Biochemist: What surface does this binder cover on the ribonuclease P protein component? Here are the sequences.

Target: MIRDESEWRAINRAPTTYMNQKFPKTQKLKSSKTIENLFLEAKTYSKFPIKIFFLPKENLETNLAAFAVPKRNFKSAVDRNRIKRQLREAYRLNKHILEENHGKKFVMLFLYLGKVKPQYAELEKAMVKLLKKLYDEMSQDKS

Starting binder, 80 residues: NEEEEEEEEELEEEFEMLRDIAQEFLEIAKGSDDKEKAEVLLILALMLYRYPKQQGAPEEILEEFEEILEEMAEIIEKIQ

Folding the sequences together gives this model.
């Protein structure tokens, strides 16, 4: 069941361009071209309280972002949804940092690592630092 | 050696947390009739899997992760 329209929209925009190949069944996951690319191209950055997992892709027309808050740290769905909205807002207001990059686009997952409810300013500060780091990563491949 | 055990437990808790998130993506995929959405959910779960795999997570955690990924792939094949 879809619980968050923003997750659905972010997810739905990637598949056609990125998923040219049939997804392998069981035994081929470890040896598939998709998994080999993930091990070579996927990266993880952290700026507490946010961890980002990202995969650069040349065939994407727009960046894709998903947001997660672990049930292990927050039992209340209301609290998890509020934190997800804060993360999404911080991204939405600052994603222009990435728009000046004319190279790669990314599939991104932002994970909240904190064990207490955040203040929005804390999230936005971390988000900006992570987005600037992603921007620098995009620029290094220009040579 | 207690400090090393505590750090190792914290890492394993993180790996389990990532597996739990991948499980949530599987549950979303189970409820979806949109193949493209399910495929993106699998990509996201694969990104979560890569980190514990590279960090040398216990095989039990990796196997549970891999079972989630395999079930997601089966769901994708069944969507019309």
């Amino acid at each position: 069941m879809i619980r968050d329209e923003s997750e659905w929209r972010a997810i739905n925009r990637a598949p056609t361009t990125y998923m040219n190949q049939k997804f392998p069944k069981t035994q081929k996951l470890k040896s598939s071209k998709t998994i080999e690319n993930l091990f070579l191209e996927a990266k993880t950055y952290s700026k507490f309280p946010i961890k980002i997992f990202f995969l650069p892709k040349e065939n994407l027309e727009t960046n894709l972002a998903a947001f997660a808050v672990p049930k292990r740290n927050f039992k209340s769905a209301v609290d998890r949804n509020r934190i997800k909205r804060q993360l999404r807002e911080a991204y939405r207001l600052n994603k222009h940092i990435l728009e000046e990059n004319h190279g790669k686009k990314f599939v991104m997952l932002f994970l909240y690592l904190g064990k207490v409810k955040p203040q929005y300013a804390e999230l936005e500060k971390a988000m900006v630092k992570l987005l600037k780091k992603l921007y620098d990563e995009m620029s290094q491949d220009k040579s | 050696n207690e400090e090393e055990e505590e750090e190792e437990e914290e890492l394993e808790e993180e790996f389990e947390m990532l597996r739990d998130i991948a499980q949530e993506f599987l549950e979303i995929a189970k409820g979806s009739d949109d193949k493209e959405k399910a495929e993106v959910l699998l990509i996201l779960a694969l990104m979560l899997y890569r980190y514990p795999k590279q960090q040398g997570a216990p095989e039990e955690i990796l196997e549970e992760f891999e079972e989630i990924l395999e079930e997601m792939a089966e769901i994708i094949e069944k969507i019309q």

Structural biologist: It covers a largely hydrophobic face of the target: strands bearing Phe53, Leu109 and Leu111, a helix bearing Leu38 and Phe39, and basic loops at the rim. The binder's first two helices make most of the contacts. All structures and outcomes here come from prediction, with no assay behind them.

Biochemist: Categorise the first step, Ile28→Glu/Val40→Ile: affinity-enhancing, affinity-reducing or affinity-neutral?

Structural biologist: Affinity-enhancing, as predicted. Binder Ile28 has no stable partner, whereas Glu28 hydrogen-bonds to target Trp8. Val40 rests on target Pro15, and the longer Ile40 reaches Ile11, Met19 and Leu64. Either change could be responsible, and both enter the working design.

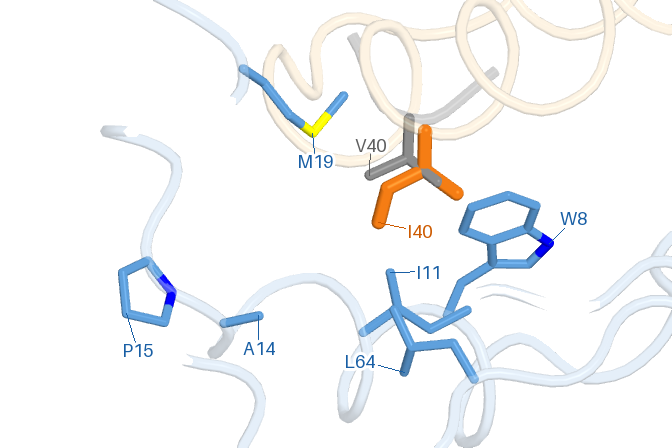
Val40→Ile, with the old side chain gray, the new one orange and target residues, including Ile11, Pro15, Met19 and Leu64, blue. Dashes in these pictures mark polar contacts in a single prediction; a bond that most other predictions lack is treated as absent in the text.

Biochemist: Judge Leu44→Phe/Met47→Trp against that working design: does binding drop?

Structural biologist: No, predicted binding holds steady. Phe44 adds target Val107 and Leu109 to its Ala66 contact, and Trp47 adds Ala42 and Leu109. But the binder shifts, loosening from target Phe23 and losing Leu18's contact with target Phe53. Gains and losses may cancel, and neither change is kept.

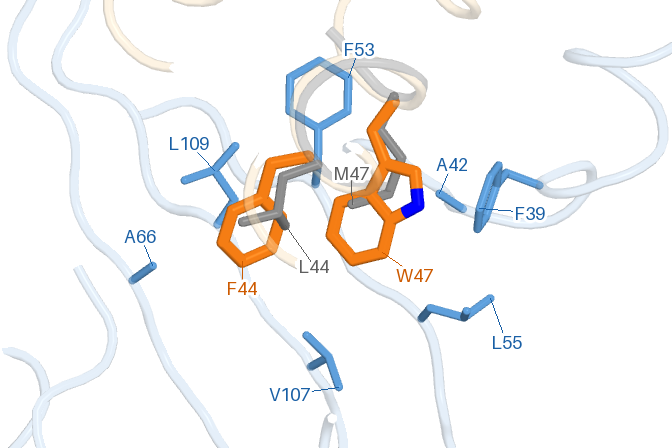
Leu44→Phe/Met47→Trp among target Phe53, Ala66, Val107 and Leu109.

Biochemist: How does binding shift, if at all, with Tyr49→Asn/Arg50→Leu?

Structural biologist: It shifts downward in the prediction. Tyr49 lies against target Phe39, which Asn only grazes. Arg50 hydrogen-bonds to the backbone of target Phe39 and Ala42, and Leu keeps the packing but has no side-chain donor. Either loss could matter, so both original residues stay.

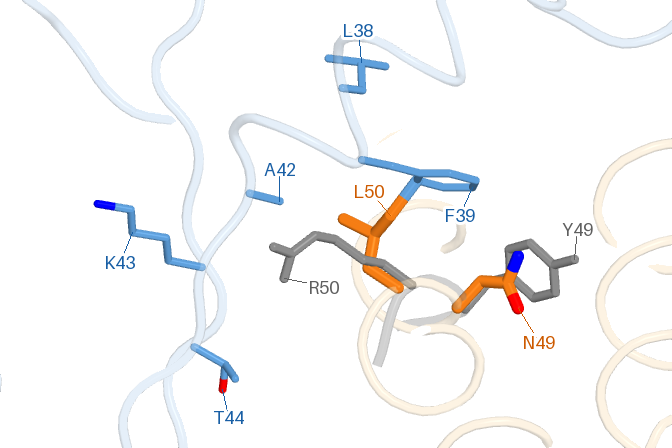
Tyr49→Asn/Arg50→Leu beside target Phe39 and Ala42.

Biochemist: Predict the effect of Leu18→Tyr on complex formation.

Structural biologist: Complex formation is predicted to be favoured. Binder Leu18 touches target Phe53. Tyr keeps that contact, adds Leu111 and hydrogen-bonds to Lys51. A ring tipped with a hydroxyl seems well suited to this border between hydrophobic and charged surface. It joins the working design.

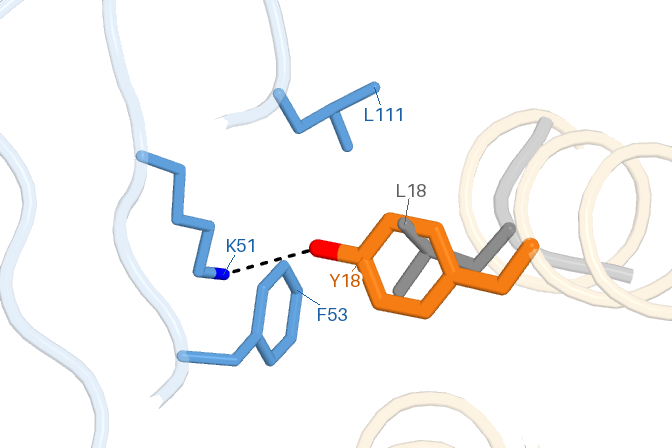
Leu18→Tyr with target Lys51, Phe53 and Leu111.

Biochemist: Which category fits Glu14→Tyr/Leu42→Tyr?

Structural biologist: Affinity-neutral, by prediction. Position 14 trades a salt bridge with target Lys51 for a glancing contact with Leu113, while Tyr42 adds target Leu29 to its Phe23 contact. The two may offset each other, and the working design stands.

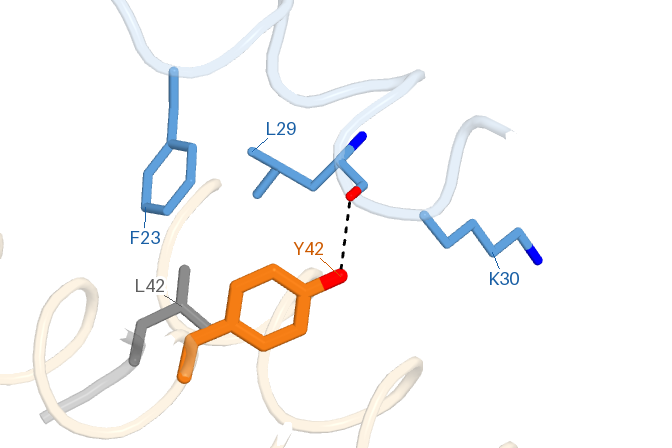
Leu42→Tyr near target Phe23 and Leu29.

Biochemist: Does binding drop with Ile40→Arg?

Structural biologist: Yes, predicted binding drops. In the working design, Ile40 now nestles among target Trp8, Lys57, Leu64 and Val107. Arg retains only Leu64, and the binder moves. A long, charged side chain probably fits poorly in this mostly nonpolar site, so Ile stays.

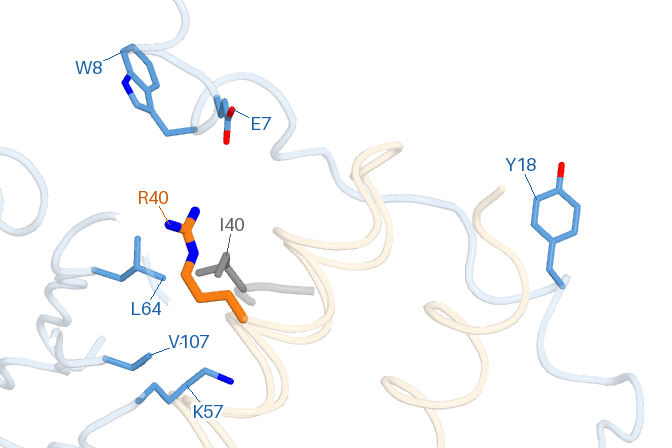
Ile40→Arg among target Trp8, Lys57, Leu64 and Val107.

Biochemist: Which way does binding move with Glu28→Trp/Arg50→Trp?

Structural biologist: Downward, as computed. Glu28, here resting against target Ile2, gives way to a ring that only skims Arg3. Trp50 still touches target Phe39 but loses Ala42 and both backbone hydrogen bonds. That echoes the loss with Leu50, though neither change at 50 comes alone. The pair is discarded.

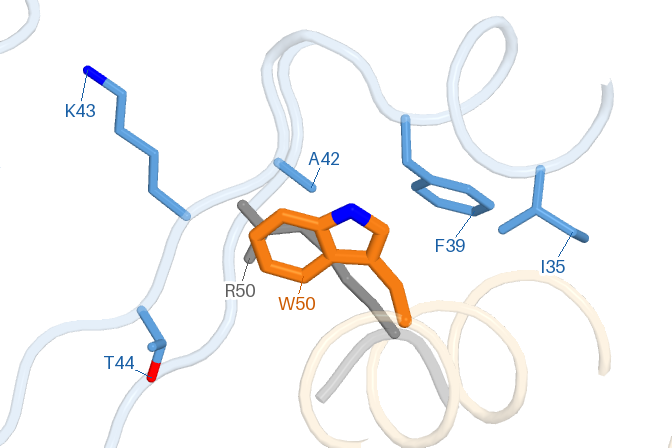
Arg50→Trp beside target Phe39 and Ala42.

Biochemist: What do you predict for the complex with Leu48→Ile?

Structural biologist: Its formation is predicted to be disfavoured. Leu48 spans target Phe53 and Leu109, while Ile reaches only Phe53. The two are isomers, so shape is the likely cause: Ile branches nearer the backbone, and is also less comfortable in a helix. Leu48 remains.

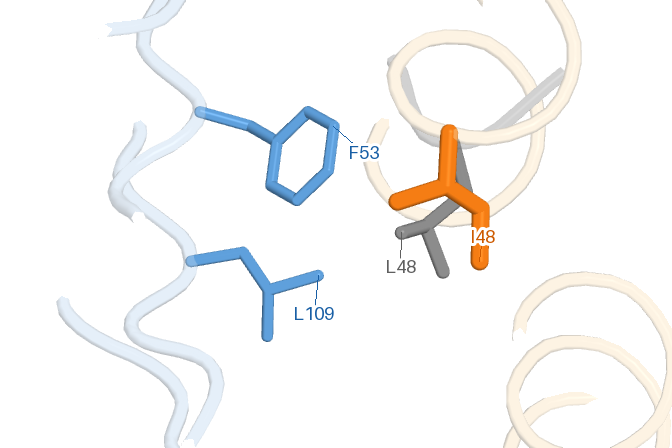
Leu48→Ile with target Phe53 and Leu109.

Biochemist: How would you categorise Glu39→Ala?

Structural biologist: Affinity-neutral in the prediction. Binder Glu39 leans on target Tyr18 and Phe23, whereas Ala just brushes Met19. Packing by this charged side chain apparently contributes little. The change is not adopted.

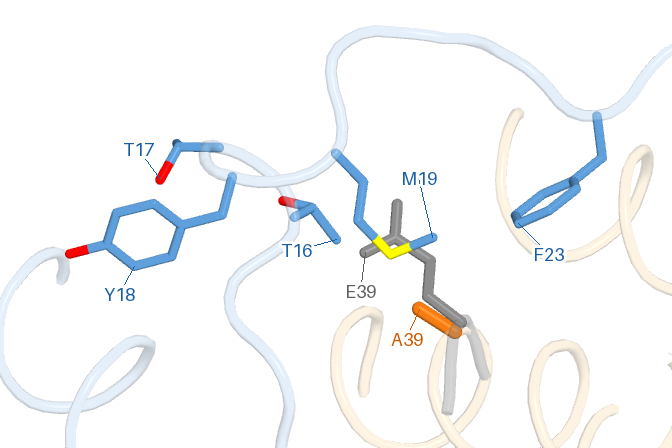
Glu39→Ala near target Tyr18, Met19 and Phe23.

Biochemist: Judge Phe25→Leu: does binding fall?

Structural biologist: No, it is expected to hold steady. Phe25 touches target Leu109, and the smaller Leu finds no lasting partner. That contact seems dispensable, perhaps because binder Leu48 also covers Leu109. The working design keeps Phe.

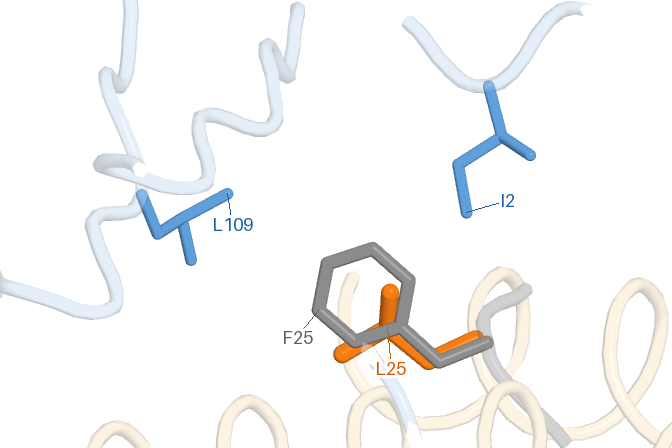
Phe25→Leu near target Ile2 and Leu109.

Biochemist: Does binding shift with Glu16→Arg/Glu70→Lys?

Structural biologist: No shift is predicted. Arg16 replaces a salt bridge to target Arg72 with contact between like charges, and Lys70 gives up target Thr26 and Leu29. The contacts don't explain this tolerance, although exposed charges are often screened by water. Neither change carries forward.

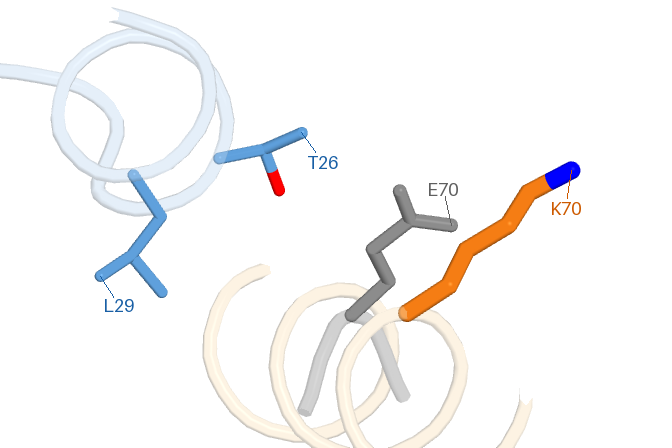
Glu70→Lys near target Thr26 and Leu29.

Biochemist: Predict how Glu66→Ser/Leu69→Lys affects complex formation.

Structural biologist: It is predicted to be disfavoured. Ser66 loses the salt bridge to target Lys30. Leu69 hardly meets target Leu29, while Lys69 reaches target Ile35 and pairs with target Glu36. However, the binder repositions, and Ile40 loses target Trp8 and Val107. The new ion pair may come at the cost of better packing, and both changes are dropped.

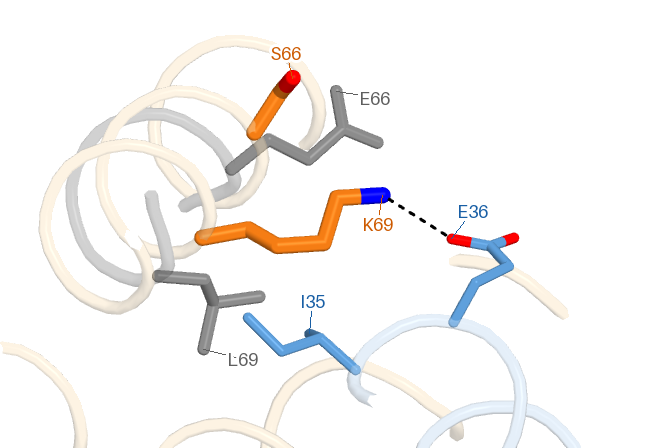
Glu66→Ser/Leu69→Lys with target Ile35 and Glu36, the old binder overlaid on the new pose.

Biochemist: Is Glu24→Asp affinity-enhancing, affinity-reducing or affinity-neutral?

Structural biologist: Affinity-neutral, as modelled. Glu24 lies along target Lys71, and the shorter Asp forms a salt bridge with it. An ion pair at the rim may gain little over hydration, so Glu24 stays.

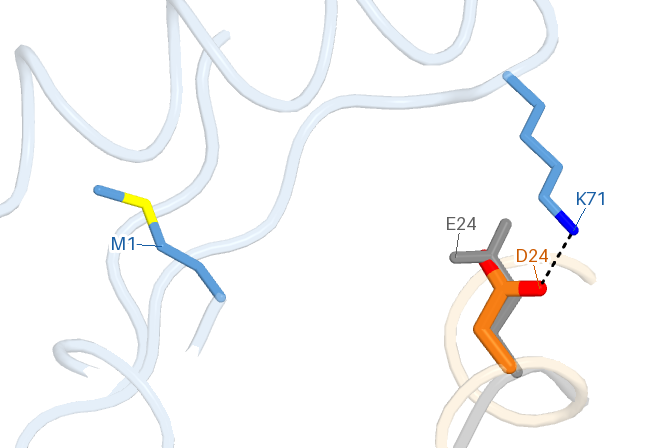
Glu24→Asp with target Met1 and Lys71.

Biochemist: Does Glu16→Leu/Glu66→Ala weaken binding?

Structural biologist: No, predicted binding stays level. Salt bridges to target Arg72 and Lys30 both disappear, though Leu16 still lies against Arg72 and Ala66 grazes Leu29 and Lys30. This suggests that losing the Lys30 bridge does not by itself explain the Ser66/Lys69 result. The working design is unchanged.

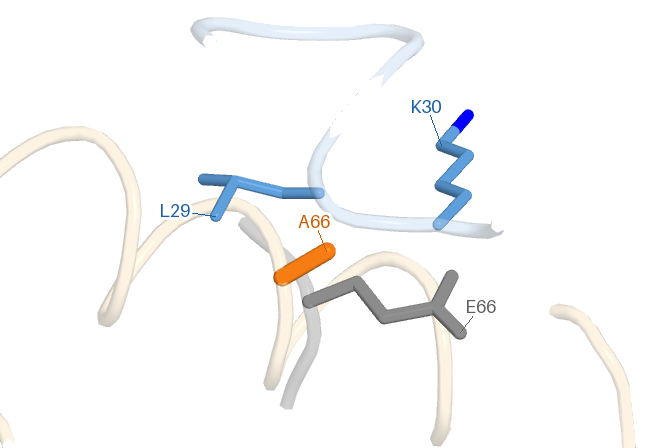
Glu66→Ala near target Leu29 and Lys30.

Biochemist: What shift, if any, comes with Glu13→Asn?

Structural biologist: None is predicted. Both side chains make only marginal contact with target Arg72, so removing the charge probably matters little. Glu13 is retained.

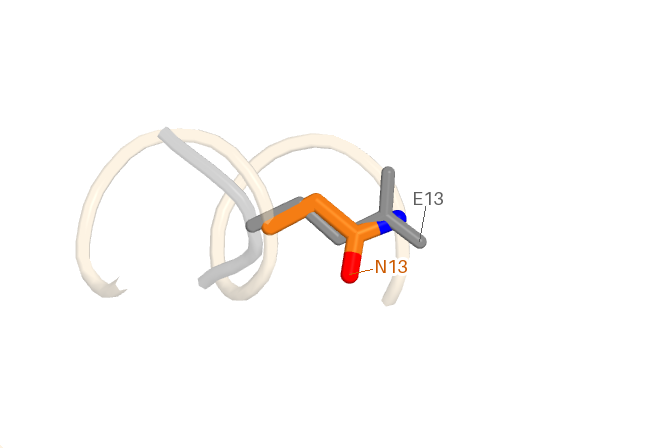
Glu13→Asn, with no target residue near enough to draw.

Biochemist: Predict the outcome of Met17→Ile/Arg50→Lys for the complex.

Structural biologist: Its formation is predicted to be favoured. Ile17 keeps Met's contact with target Pro70 and adds Arg72. Lys50 packs less against target Ala42 but, unlike Leu or Trp, preserves the hydrogen bonds to the Phe39 and Ala42 backbone. Binder Tyr51 also settles against target Thr44 and Phe53, and Glu13 pairs with target Lys115. The credit cannot be divided, and both changes enter the working design.

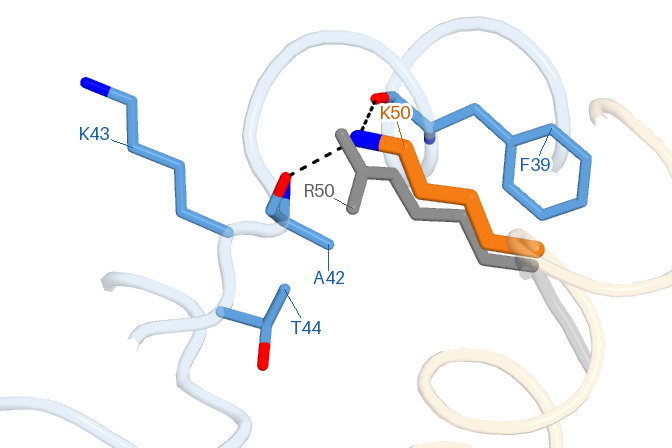
Arg50→Lys beside target Phe39, Ala42 and Thr44.

Biochemist: Categorise Glu3→Ser.

Structural biologist: Affinity-neutral, by prediction. Neither residue has a stable target contact at this end of the first helix. The distant bridge from binder Glu66 to target Lys30 lapses, with no evident cost. The change is not kept.

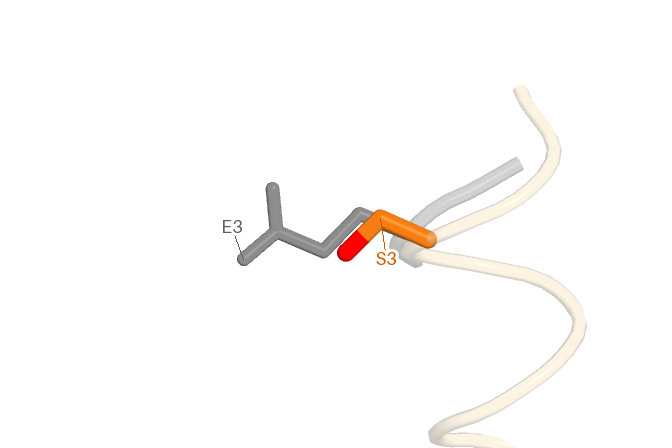
Glu3→Ser, with no target residue within drawing range.

Biochemist: Judge Leu46→Ile/Glu70→Lys: does binding drop?

Structural biologist: Yes, it drops in the prediction. Ile46 keeps target Ile35 and Leu38 and adds Phe39, while Lys70 loses Leu29. The binder shifts, pulling Leu42 off target Phe23 and Tyr51 off Thr44 and Phe53. Lys70 is tolerated in an earlier step, so suspicion falls on Ile46, though the accompanying change and the working design both differ. Neither is adopted.

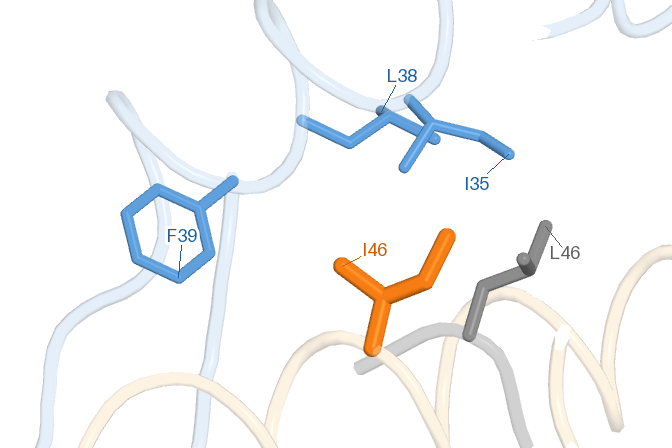
Leu46→Ile with target Ile35, Leu38 and Phe39.

Biochemist: How does binding shift with Glu28→Leu/Ile40→Ser?

Structural biologist: It is predicted to shift sharply downward. Position 28 only skims the target's N-terminus with either residue. Ile40 contacts target Trp8 and Leu64, whereas the small, polar Ser merely grazes Asn12. Binder Met47 also loses target Val107, and Tyr51 loses Thr44 and Phe53. Given the Arg40 result, losing Ile40 is the likelier cause, and the pair is rejected.

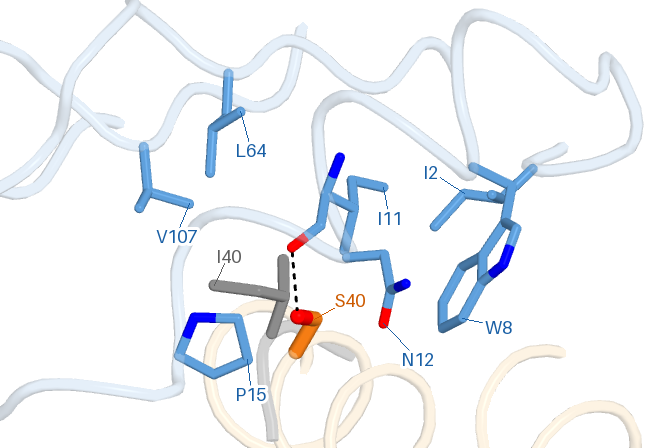
Ile40→Ser near target Trp8, Asn12 and Leu64.

Biochemist: Which design comes out best overall?

Structural biologist: The one carrying Met17→Ile/Leu18→Tyr/Ile28→Glu/Val40→Ile/Arg50→Lys. Its predicted binding is far better than that of the starting design, and its interface is modelled with confidence.

Final binder: NEEEEEEEEELEEEFEIYRDIAQEFLEEAKGSDDKEKAEILLILALMLYKYPKQQGAPEEILEEFEEILEEMAEIIEKIQ

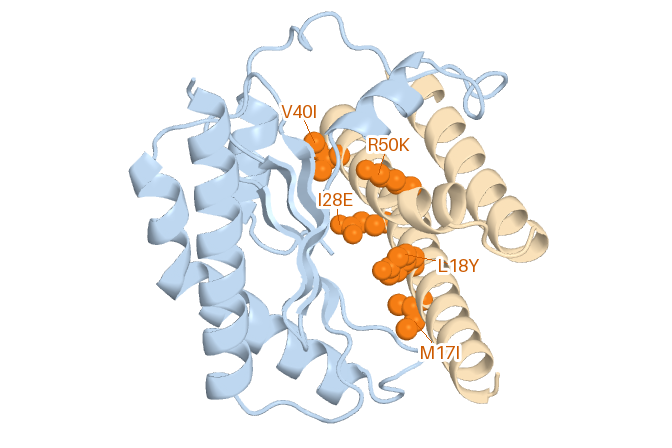
The final complex, with the target pale blue, the binder pale orange and side chains that differ from the start as orange spheres.

Biochemist: So what does this target want from a binder?

Structural biologist: The predictions favour a closely fitted hydrophobic centre. Single changes support Ile at binder position 40, against target Trp8 and Leu64; Leu at 48, across target Phe53 and Leu109; and Tyr at 18, combining packing with a hydrogen bond to target Lys51. Binder Leu44, Met47 and Tyr51 complete the cover over the strands, and enlarging the first two together brings no predicted gain.

Paired changes suggest, less firmly, Ile17 against target Pro70, Leu46 and Tyr49 against the target's Leu38–Phe39 helix, and a flexible donor such as Lys50 for the backbone of target Phe39 and Ala42. Glu28 is carried along, but its early hydrogen bond does not persist.

The predictions argue against charged or small polar residues at 40, Ile at 48 and probably at 46, and hydrophobic replacements at 50. Salt bridges at the rim mostly look negotiable, and new contacts are no predicted help when they displace the central packing.